# Editing an antibody Fv against a Tupanvirus autophagy-related protein

The starting design was an antibody Fv set against an autophagy-related protein from Tupanvirus, possibly just one domain of it. Everything said here about structures and binding was computed, not measured.

Target: MNKNKLTLGEKCIQIYPNKIPIIVNLKNINVTNFNNKFLVENDIEMSYVLVIIRRKIRIAHNESLCMFIGNNLVDSPDLVSTFYSKYKNQNDGCLHITVCKQNIFGK

Starting design: VH: QVKLVQSGAEVKKPGASVKVSCKASGYTSDDEFMAWVRQAPGQGLEWIGEIALENGDTNYAQKFQGRATMTADTSTSTVYMELSSLRSEDTAVYYCARYNIVNQSKVVWGQGTTVTVSS VL: DIQMTQSPSSLSASVGDRVTITCQASQDGPSIWNWYQQKPGKAPKLLIYYAKKLQSGVPSRFSGSGSGTDYTFTISSLQPEDIATYYCQQLRSFIWTFGGGTKVEIK

This is the structural model for those sequences.
Amino acid sequence: MNKNKLTLGEKCIQIYPNKIPIIVNLKNINVTNFNNKFLVENDIEMSYVLVIIRRKIRIAHNESLCMFIGNNLVDSPDLVSTFYSKYKNQNDGCLHITVCKQNIFGK
Amino acid sequence: QVKLVQSGAEVKKPGASVKVSCKASGYTSDDEFMAWVRQAPGQGLEWIGEIALENGDTNYAQKFQGRATMTADTSTSTVYMELSSLRSEDTAVYYCARYNIVNQSKVVWGQGTTVTVSS
Amino acid sequence: DIQMTQSPSSLSASVGDRVTITCQASQDGPSIWNWYQQKPGKAPKLLIYYAKKLQSGVPSRFSGSGSGTDYTFTISSLQPEDIATYYCQQLRSFIWTFGGGTKVEIK
């Protein structure tokens, strides 16, 4: 890491120390004008992030979604801060979440 | 910093319509919605529906589908809720509430608008 | 449609008593849960968001807990200014659902 230059995530946390920068990548979900970058409180469960994402993309309530960070399915009640500490992207300092419909995996 | 100011009290006869306004002071951001909630005298809170401030998309509770219409005027930062075919049961205080889906602590309520439906 | 059962509908307690209010949803699923206080003639006031987070300026005697379909709101030591009606609120997908309310009075 270059100690004279802060990543995007490090800059965000300096300004908002109780927030975590999220970047969402949608797989096989078509949404126009999706703002895929946002800050969430660090002390909420990851399940609440899924509620936020569902609302932002206006997915039908009967469609199930999965969240991944890299190859790791998000399936625990752990806090956003726990996932950030473990999985943050070293290049930009953000937590990258991939979201897809559950039926893509359930063949 | 956001403050919501609603239009004044209304008295209507059965079968009429009412249009309540809710004006925001302050700017609108992404991921914000204006919800409408009513409360009949001595009763609980009842959600009517909401409008997305970004694009005007609406979602209504099933009970109000076909009777409630929500619109937004971005030039005046004002949201409207119109309820048609009024009945005495529609007598209530009507609240607007602006909320942010990403930041749940960022909720602001209007002062309420009393609508009385009487013959 | 989601049914919300809030209990009790009313209660009477002494200053200093512990007060507990519960809400139960008919279906599990990704949702956000909040608690509101309402005094006569006033708009509802947010006390607790994300089930357990205290809103800024709200006294620490108020707390929330729960998961899944069962949520609890607690006043650890009832004060005279806590006379109000309390509502749970669920946000699931695009829909707000309120509990029936709990009127809290001082003996």
């Amino acid at each position: 890491m270059n100690k004279n230059k802060l990543t995007l995530g490090e800059k965000c946390i300096q300004i908002y120390p109780n927030k975590i920068p999220i970047i969402v990548n949608l797989k096989n979900i078509n949404v126009t004008n999706f703002n895929n970058k946002f800050l969430v409180e660090n002390d909420i469960e990851m399940s609440y992030v899924l509620v936020i994402i569902r609302r932002k993309i206006r997915i039908a309530h009967n469609e199930s979604l999965c969240m991944f960070i890299g190859n790791n399915l998000v399936d625990s009640p752990d806090l956003v801060s726990t996932f950030y500490s473990k999985y943050k992207n070293q290049n930009d300092g953000c937590l990258h979440i991939t979201v897809c419909k559950q039926n893509i995996f359930g063949k | 910093q956001v403050k919501l100011v609603q239009s004044g009290a209304e008295v209507k006869k059965p079968g009429a319509s009412v249009k309540v306004s809710c004006k925001a002071s302050g700017y609108t951001s992404d991921d914000e919605f204006m919800a409408w909630v009513r409360q009949a005298p001595g009763q609980g809170l009842e959600w009517i529906g909401e409008i997305a401030l970004e694009n005007g998309d609406t979602n209504y509770a099933q009970k109000f589908q076909g009777r409630a219409t929500m619109t937004a005027d971005t030039s005046t930062s004002t949201v409207y809720m119109e309820l048609s075919s009024l009945r005495s049961e529609d007598t209530a205080v009507y609240y607007c509430a602006r909320y942010n889906i990403v930041n749940q602590s960022k909720v602001v309520w209007g002062q309420g608008t009393t609508v009385t439906v009487s013959s | 449609d989601i049914q919300m059962t809030q209990s009790p509908s009313s209660l009477s307690a002494s200053v200093g008593d512990r007060v507990t209010i519960t809400c139960q949803a008919s279906q599990d699923g990704p949702s956000i849960w909040n608690w509101y206080q309402q005094k006569p003639g006033k708009a509802p006031k947010l006390l607790i968001y994300y089930a357990k987070k205290l809103q800024s300026g709200v006294p620490s005697r108020f707390s929330g807990s729960g998961s899944g379909t069962d949520y609890t709101f607690t006043i650890s030591s009832l004060q005279p200014e806590d006379i109000a009606t309390y509502y749970c609120q669920q946000l699931r997908s695009f829909i707000w659902t309120f509990g029936g309310g709990t009127k809290v009075e001082i003996k």

Numbering is sequential along each chain, rather than by an antibody scheme.

The Fv lay across a target helix and the neighboring strands and loops. Heavy-chain D31, E50 and D57 formed salt bridges with target K56, R55 and R58, respectively, while heavy-chain I101 and V102 covered target I52, R55 and F38. Light-chain I32 and Y50 rested on target V51, I44 and Y48, and light-chain Y49 and K53 met the acidic patch at target E41 and D43.

## 1. Heavy-chain D30E

Heavy-chain D30, in CDR-H1, hydrogen-bonded to target loop residue N35. With D30E, the predicted interface was likely better than the starting one, and the edit was kept. Glutamate retained the bond and also packed against N35, presumably thanks to its extra methylene. Heavy-chain Y99 and the backbone of light-chain S93 gained hydrogen bonds to target R55.

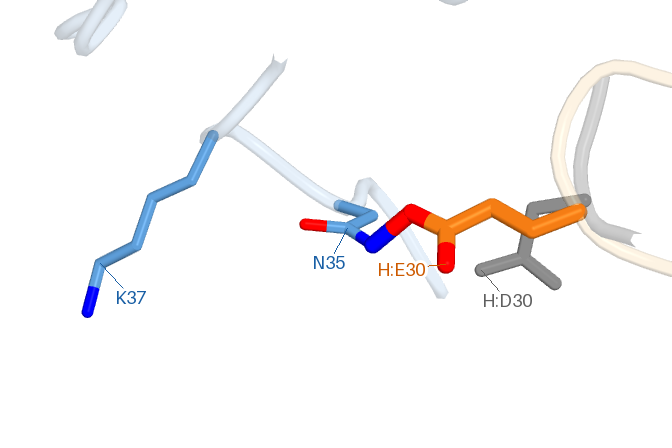
Heavy-chain D30E near target N35 and K37, with the old side chain gray, the new one orange and target residues blue. In every panel, a dashed line is a polar contact in that particular model; some don't hold up in repeat predictions, and the text doesn't count them.

## 2. Heavy-chain E50A

Heavy-chain E50, in CDR-H2, paired with target R55. In the model, E50A likely disfavored complex formation severely, and it was dropped. The variant could not be placed reliably on the target. Alanine has neither the charge nor the reach to meet arginine, which suggests that this salt bridge anchored the interface.

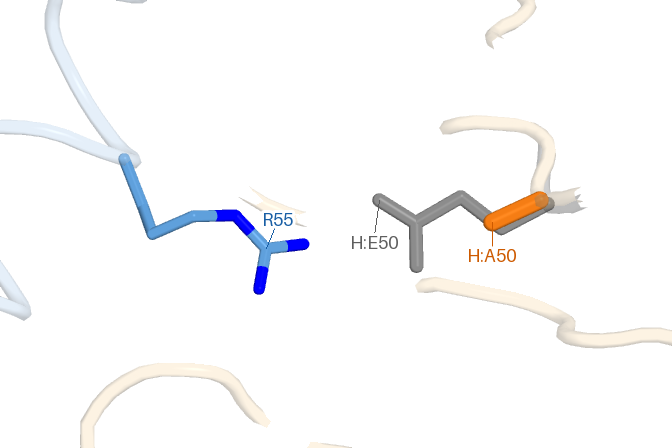
Heavy-chain E50A and target R55, with the variant laid onto the earlier design's pose.

## 3. Heavy-chain D57N + light-chain I32F

Heavy-chain D57 by now only grazed target R58, while light-chain I32, in CDR-L1, packed against target Y48 and V51. The prediction was a probable large impairment, and neither edit was kept. No trustworthy pose emerged. Losing a charge near R58 or crowding the helix with a ring could each have been responsible.

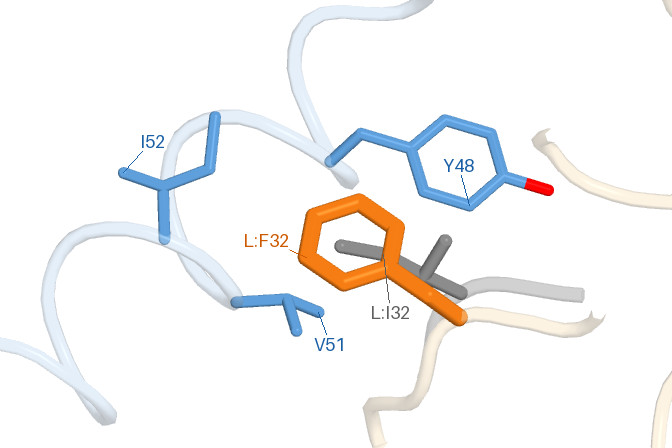
Light-chain I32F beside target Y48, V51 and I52.

## 4. Light-chain Y49L

Light-chain Y49, a framework residue, lay against target E41 and hydrogen-bonded to it. The modelled interface with Y49L was likely worse than that of the best design so far, so tyrosine stayed. Leucine, shorter and without a hydroxyl, made no lasting contact. Extra packing of heavy-chain Y99 and I101 on target R55 and K56 apparently did not compensate.

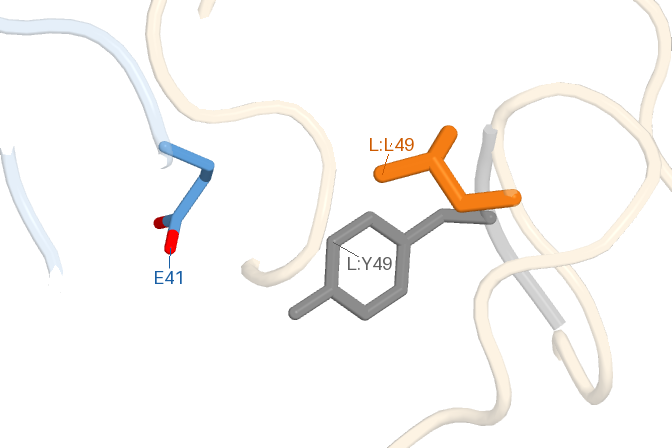
Light-chain Y49L beside target E41.

## 5. Heavy-chain N103D + light-chain R92Y

Heavy-chain N103, in CDR-H3, brushed target K19 and E41, and light-chain R92, in CDR-L3, had no steady partner. Together the edits likely favored complex formation in the model, and both were carried forward. D103 formed a salt bridge with K19, though it also came near the like charge of E41. Y92 packed against target H61 and removed a positive charge facing a largely basic site. Either edit could account for the gain.

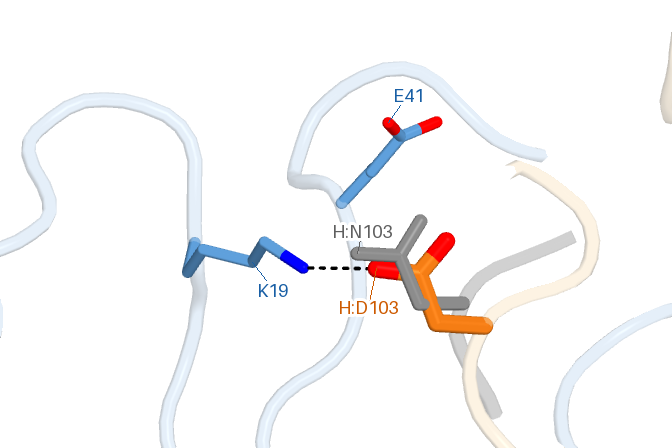
Heavy-chain N103D near target K19 and E41.

## 6. Light-chain Y50P + Y92D + S93Y

Light-chain Y50, in CDR-L2, covered target I44 and Y48. Light-chain Y92 rested on target H61, and S93 lightly touched target R55, I59 and H61. The computed result was a probable large impairment, and the variant was discarded. It had no dependable pose. Two packing rings had gone, proline may have distorted its loop, and tyrosine may have been too large at 93, but these effects could not be separated.

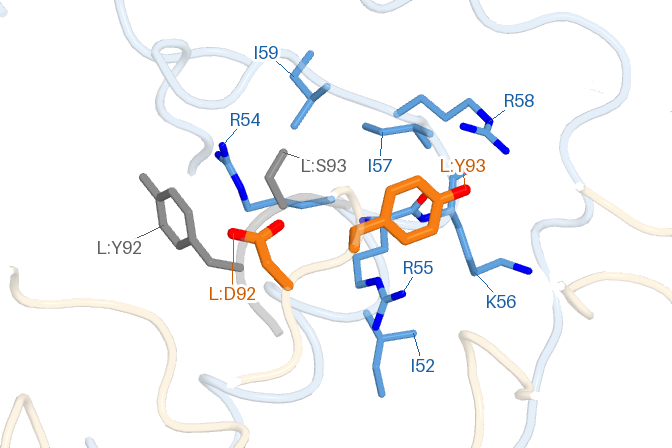
Light-chain S93Y and Y92D near target I52 and R54 through I59, with the variant laid onto the earlier design's pose.

## 7. Heavy-chain D31N + F33Y

In CDR-H1, heavy-chain D31 formed a salt bridge with target K56, while F33 no longer held a steady contact. The predicted interface was likely worse than that of the best design so far, and both edits were dropped. Y33 packed on target R55, but N31 offered K56 only a neutral hydrogen bond. Heavy-chain V102 moved from target F38 to I52, and light-chain Y49 stopped packing on target E41. The lost charge was a plausible cause, though not isolated here.

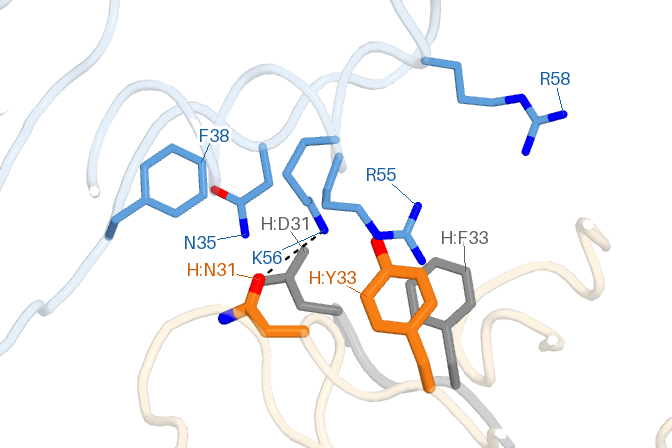
Heavy-chain D31N and F33Y with target N35, F38, R55, K56 and R58.

## 8. Light-chain A51I + F94Y

Light-chain A51, in CDR-L2, just reached target Y48, and F94, in CDR-L3, lay against target R55 and R58. The pair was predicted to disfavor complex formation strongly and was not kept. Y94 retained those contacts, packed on target I59 and hydrogen-bonded to its backbone. I51 found no steady partner, and light-chain Y49 lost its packing on target E41. A branched side chain may have disturbed CDR-L2, but the contacts hardly explained so large a loss.

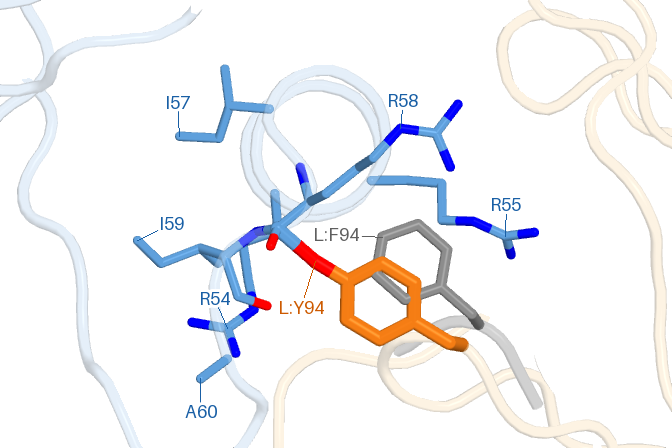
Light-chain F94Y among target R54, R55, I57, R58, I59 and A60.

## 9. Light-chain A51G

This edit removed the methyl group of light-chain A51, which skimmed target Y48. It was a probable wash in the prediction, so alanine stayed. Glycine touched Y48 just as lightly, suggesting that the methyl contributed little.

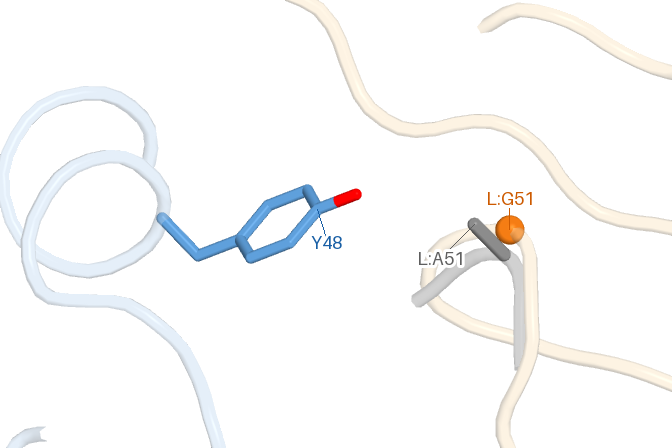
Light-chain A51G beside target Y48.

## 10. Heavy-chain Y99S + light-chain I32S + Y50R

Heavy-chain Y99, in CDR-H3, hydrogen-bonded to target R55. Light-chain I32 packed on target Y48 and V51, and light-chain Y50 on target I44 and Y48. The modelled interface was likely equal to that of the best design so far, and nothing was carried forward. S99 kept the hydrogen bond, while S32 gave up most of the packing. R50 still lay on I44 and Y48 and added salt bridges to target E41 and D43. These and other new contacts may have offset the lost packing.

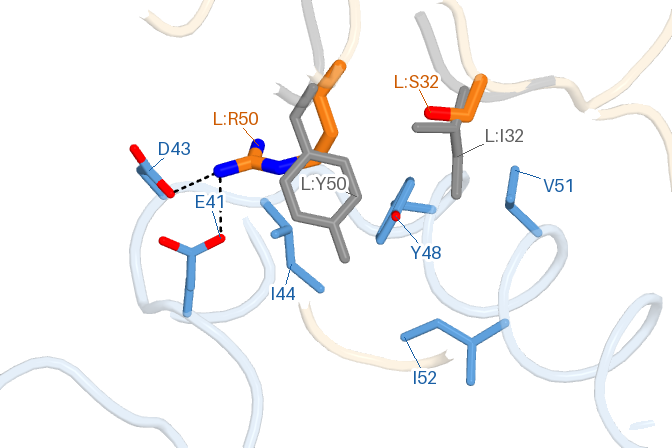
Light-chain Y50R and I32S with target E41, D43, I44, Y48, V51 and I52.

## 11. Light-chain F94D

The ring of light-chain F94 rested on target R55 and R58. In the model, F94D likely left complex formation unaffected, and it was set aside. Aspartate packed on target R54 and R55 and formed a salt bridge with R54. Some packing was gained elsewhere, but heavy-chain Y99 lost its bond to R55 and light-chain Y49 let go of target E41. It looked like an even trade.

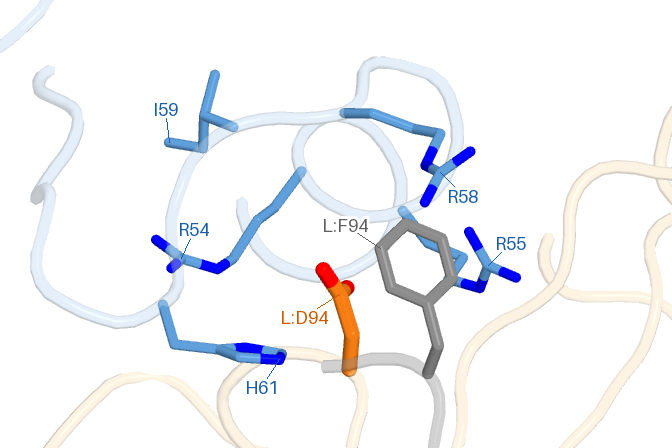
Light-chain F94D among target R54, R55, R58, I59 and H61.

## 12. Heavy-chain D31N

Heavy-chain D31, the partner of target K56, was now edited alone. The prediction was a probable impairment, and aspartate stayed. The salt bridge again became a hydrogen bond, and light-chain Y49 lost its packing on target E41, although heavy-chain I101 and V102 gained packing on target I52. Since asparagine is nearly the same size, the charge was probably what mattered, and this edit could suffice to explain variant 7.

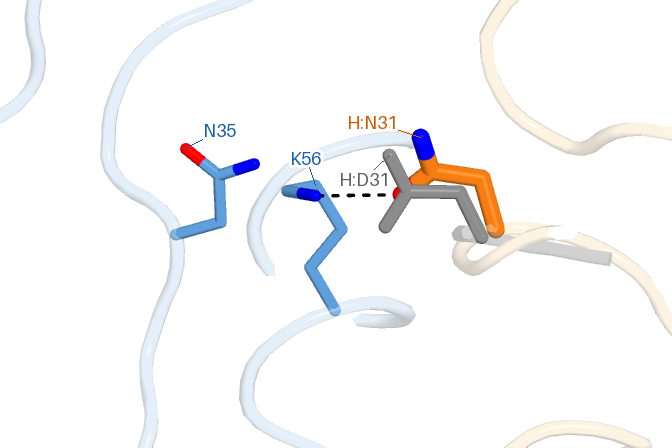
Heavy-chain D31N near target N35 and K56.

## 13. Heavy-chain F33Y + K106E + light-chain F94D

Neither heavy-chain F33 nor K106, in CDR-H3, had a steady contact, while light-chain F94 packed on target R55 and R58. The predicted interface was likely better than that of the best design so far, and all three edits were kept. Y33 grazed R55 and R58, D94 packed on R55, and E106 held no contact. These contacts did not explain the gain. A more negative binder may have suited the basic site, but F94D alone had been neutral and neither of the other edits was isolated.

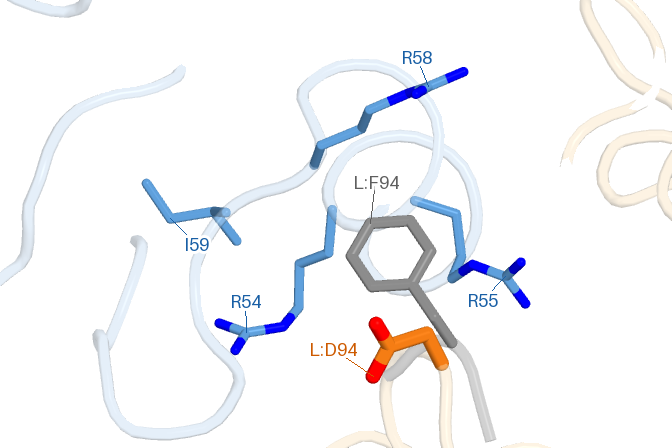
Light-chain F94D near target R54, R55, R58 and I59.

## 14. Heavy-chain D31N + E54A + light-chain G29V

Heavy-chain D31 still paired with target K56, whereas heavy-chain E54, in CDR-H2, and light-chain G29, in CDR-L1, had no lasting partners. The combination likely left modelled complex formation unaffected and was not adopted. N31 hydrogen-bonded to K56, A54 and V29 made no steady contact, and heavy-chain V102 gained packing on target I52. The accompanying edits may have offset the lost salt bridge, though the contacts did not show how.

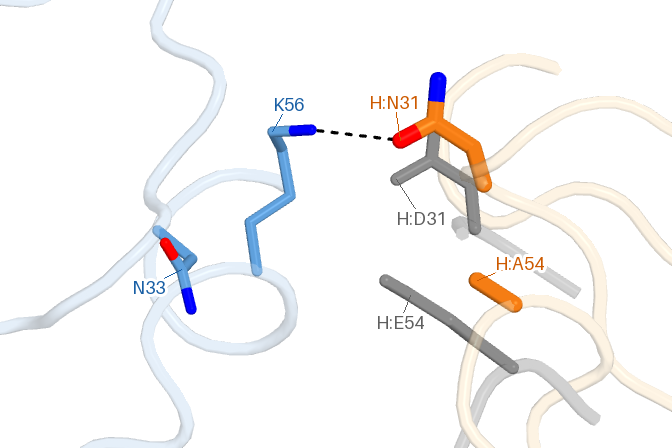
Heavy-chain D31N and E54A near target N33 and K56.

## 15. Heavy-chain D31N

The salt bridge between heavy-chain D31 and target K56 was edited on its own again, now in the design from variant 13. The computed outcome was a probable large impairment, and the edit was rejected. N31 kept a hydrogen bond, and heavy-chain E30 and E54 picked up contacts with K56. However, heavy-chain Y99 lost its bond to target R55, heavy-chain V102 left target F38, and light-chain Y49 stopped packing on target E41. Neighboring acids apparently could not stand in for D31.

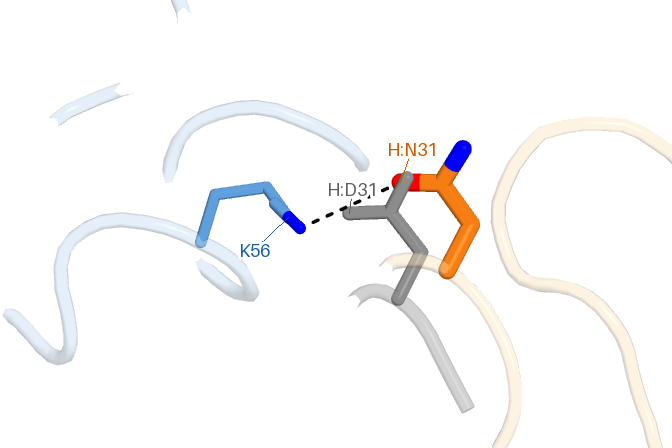
Heavy-chain D31N beside target K56.

## 16. Heavy-chain D31N + Q104L

Heavy-chain D31 held target K56, and Q104, in CDR-H3, had no steady contact. The predicted interface was likely worse than that of the best design so far, and both edits were dropped. N31 again made a hydrogen bond, L104 found no partner, and heavy-chain I101 gained packing on target I52. The missing charge was the likelier cause, with its cost seemingly dependent on the surrounding sequence.

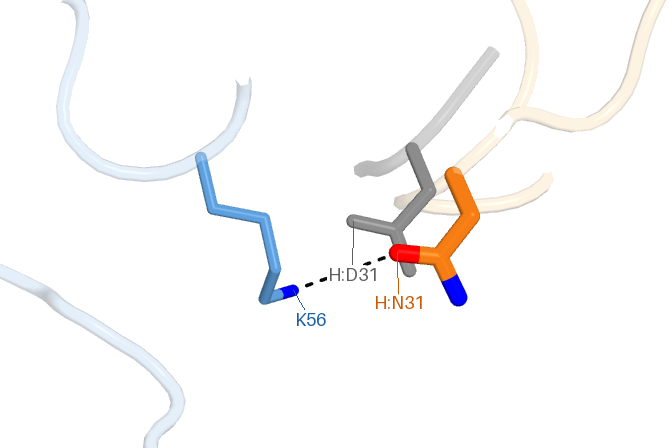
Heavy-chain D31N next to target K56.

## 17. Heavy-chain N55S + Q104L

Heavy-chain N55, in CDR-H2, brushed target R58, while Q104 lacked a regular partner. In the model, the pair likely left complex formation unaffected, and it was not kept. Neither new residue held a contact, suggesting that both positions were peripheral.

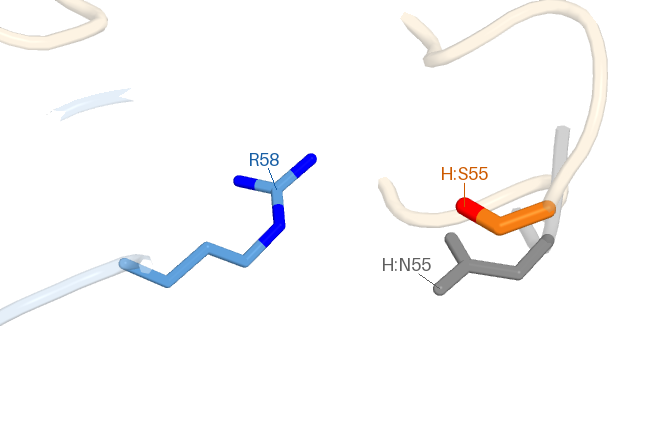
Heavy-chain N55S near target R58.

## The best design and what the target wants

The best design was variant 13, carrying heavy-chain D30E + F33Y + N103D + K106E and light-chain R92Y + F94D. It was predicted to be far better than the start, with moderate confidence in its interface.

Final design: VH: QVKLVQSGAEVKKPGASVKVSCKASGYTSEDEYMAWVRQAPGQGLEWIGEIALENGDTNYAQKFQGRATMTADTSTSTVYMELSSLRSEDTAVYYCARYNIVDQSEVVWGQGTTVTVSS VL: DIQMTQSPSSLSASVGDRVTITCQASQDGPSIWNWYQQKPGKAPKLLIYYAKKLQSGVPSRFSGSGSGTDYTFTISSLQPEDIATYYCQQLYSDIWTFGGGTKVEIK

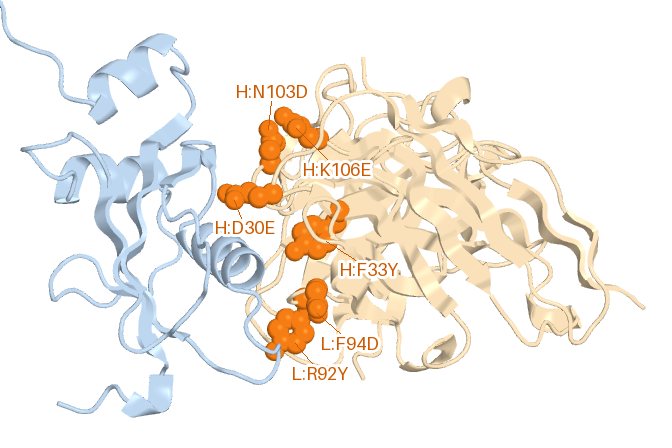
The whole final complex, with the target pale blue, the binder pale orange and side chains that differ from the start as orange spheres.

The predictions favored acidic side chains facing the target's basic residues. The clearest cases were heavy-chain E50 against target R55 and heavy-chain D31 against target K56. Glutamate was preferred to aspartate at heavy-chain 30, where it finally reached both target N35 and K56. Heavy-chain D57 and D103 paired with target R58 and K19, although neither was tested alone.

The acidic patch called for hydrogen-bond donors and positive charge, with light-chain Y49 on target E41 and light-chain K53 on E41 and D43. Nonpolar packing came from light-chain I32 and Y50 around target Y48, heavy-chain I101 along target R55 and K56, heavy-chain V102 on target F38, and light-chain Y92 on target H61. Light-chain 94 accepted either phenylalanine or aspartate beside the arginines.

The predictions argued against removing the charge at heavy-chain 31 or 50 and against replacing light-chain Y49 with leucine. Added bulk at light-chain 32, 51 or 93 and proline at light-chain 50 were also suspect, though each appeared only in combination with other edits.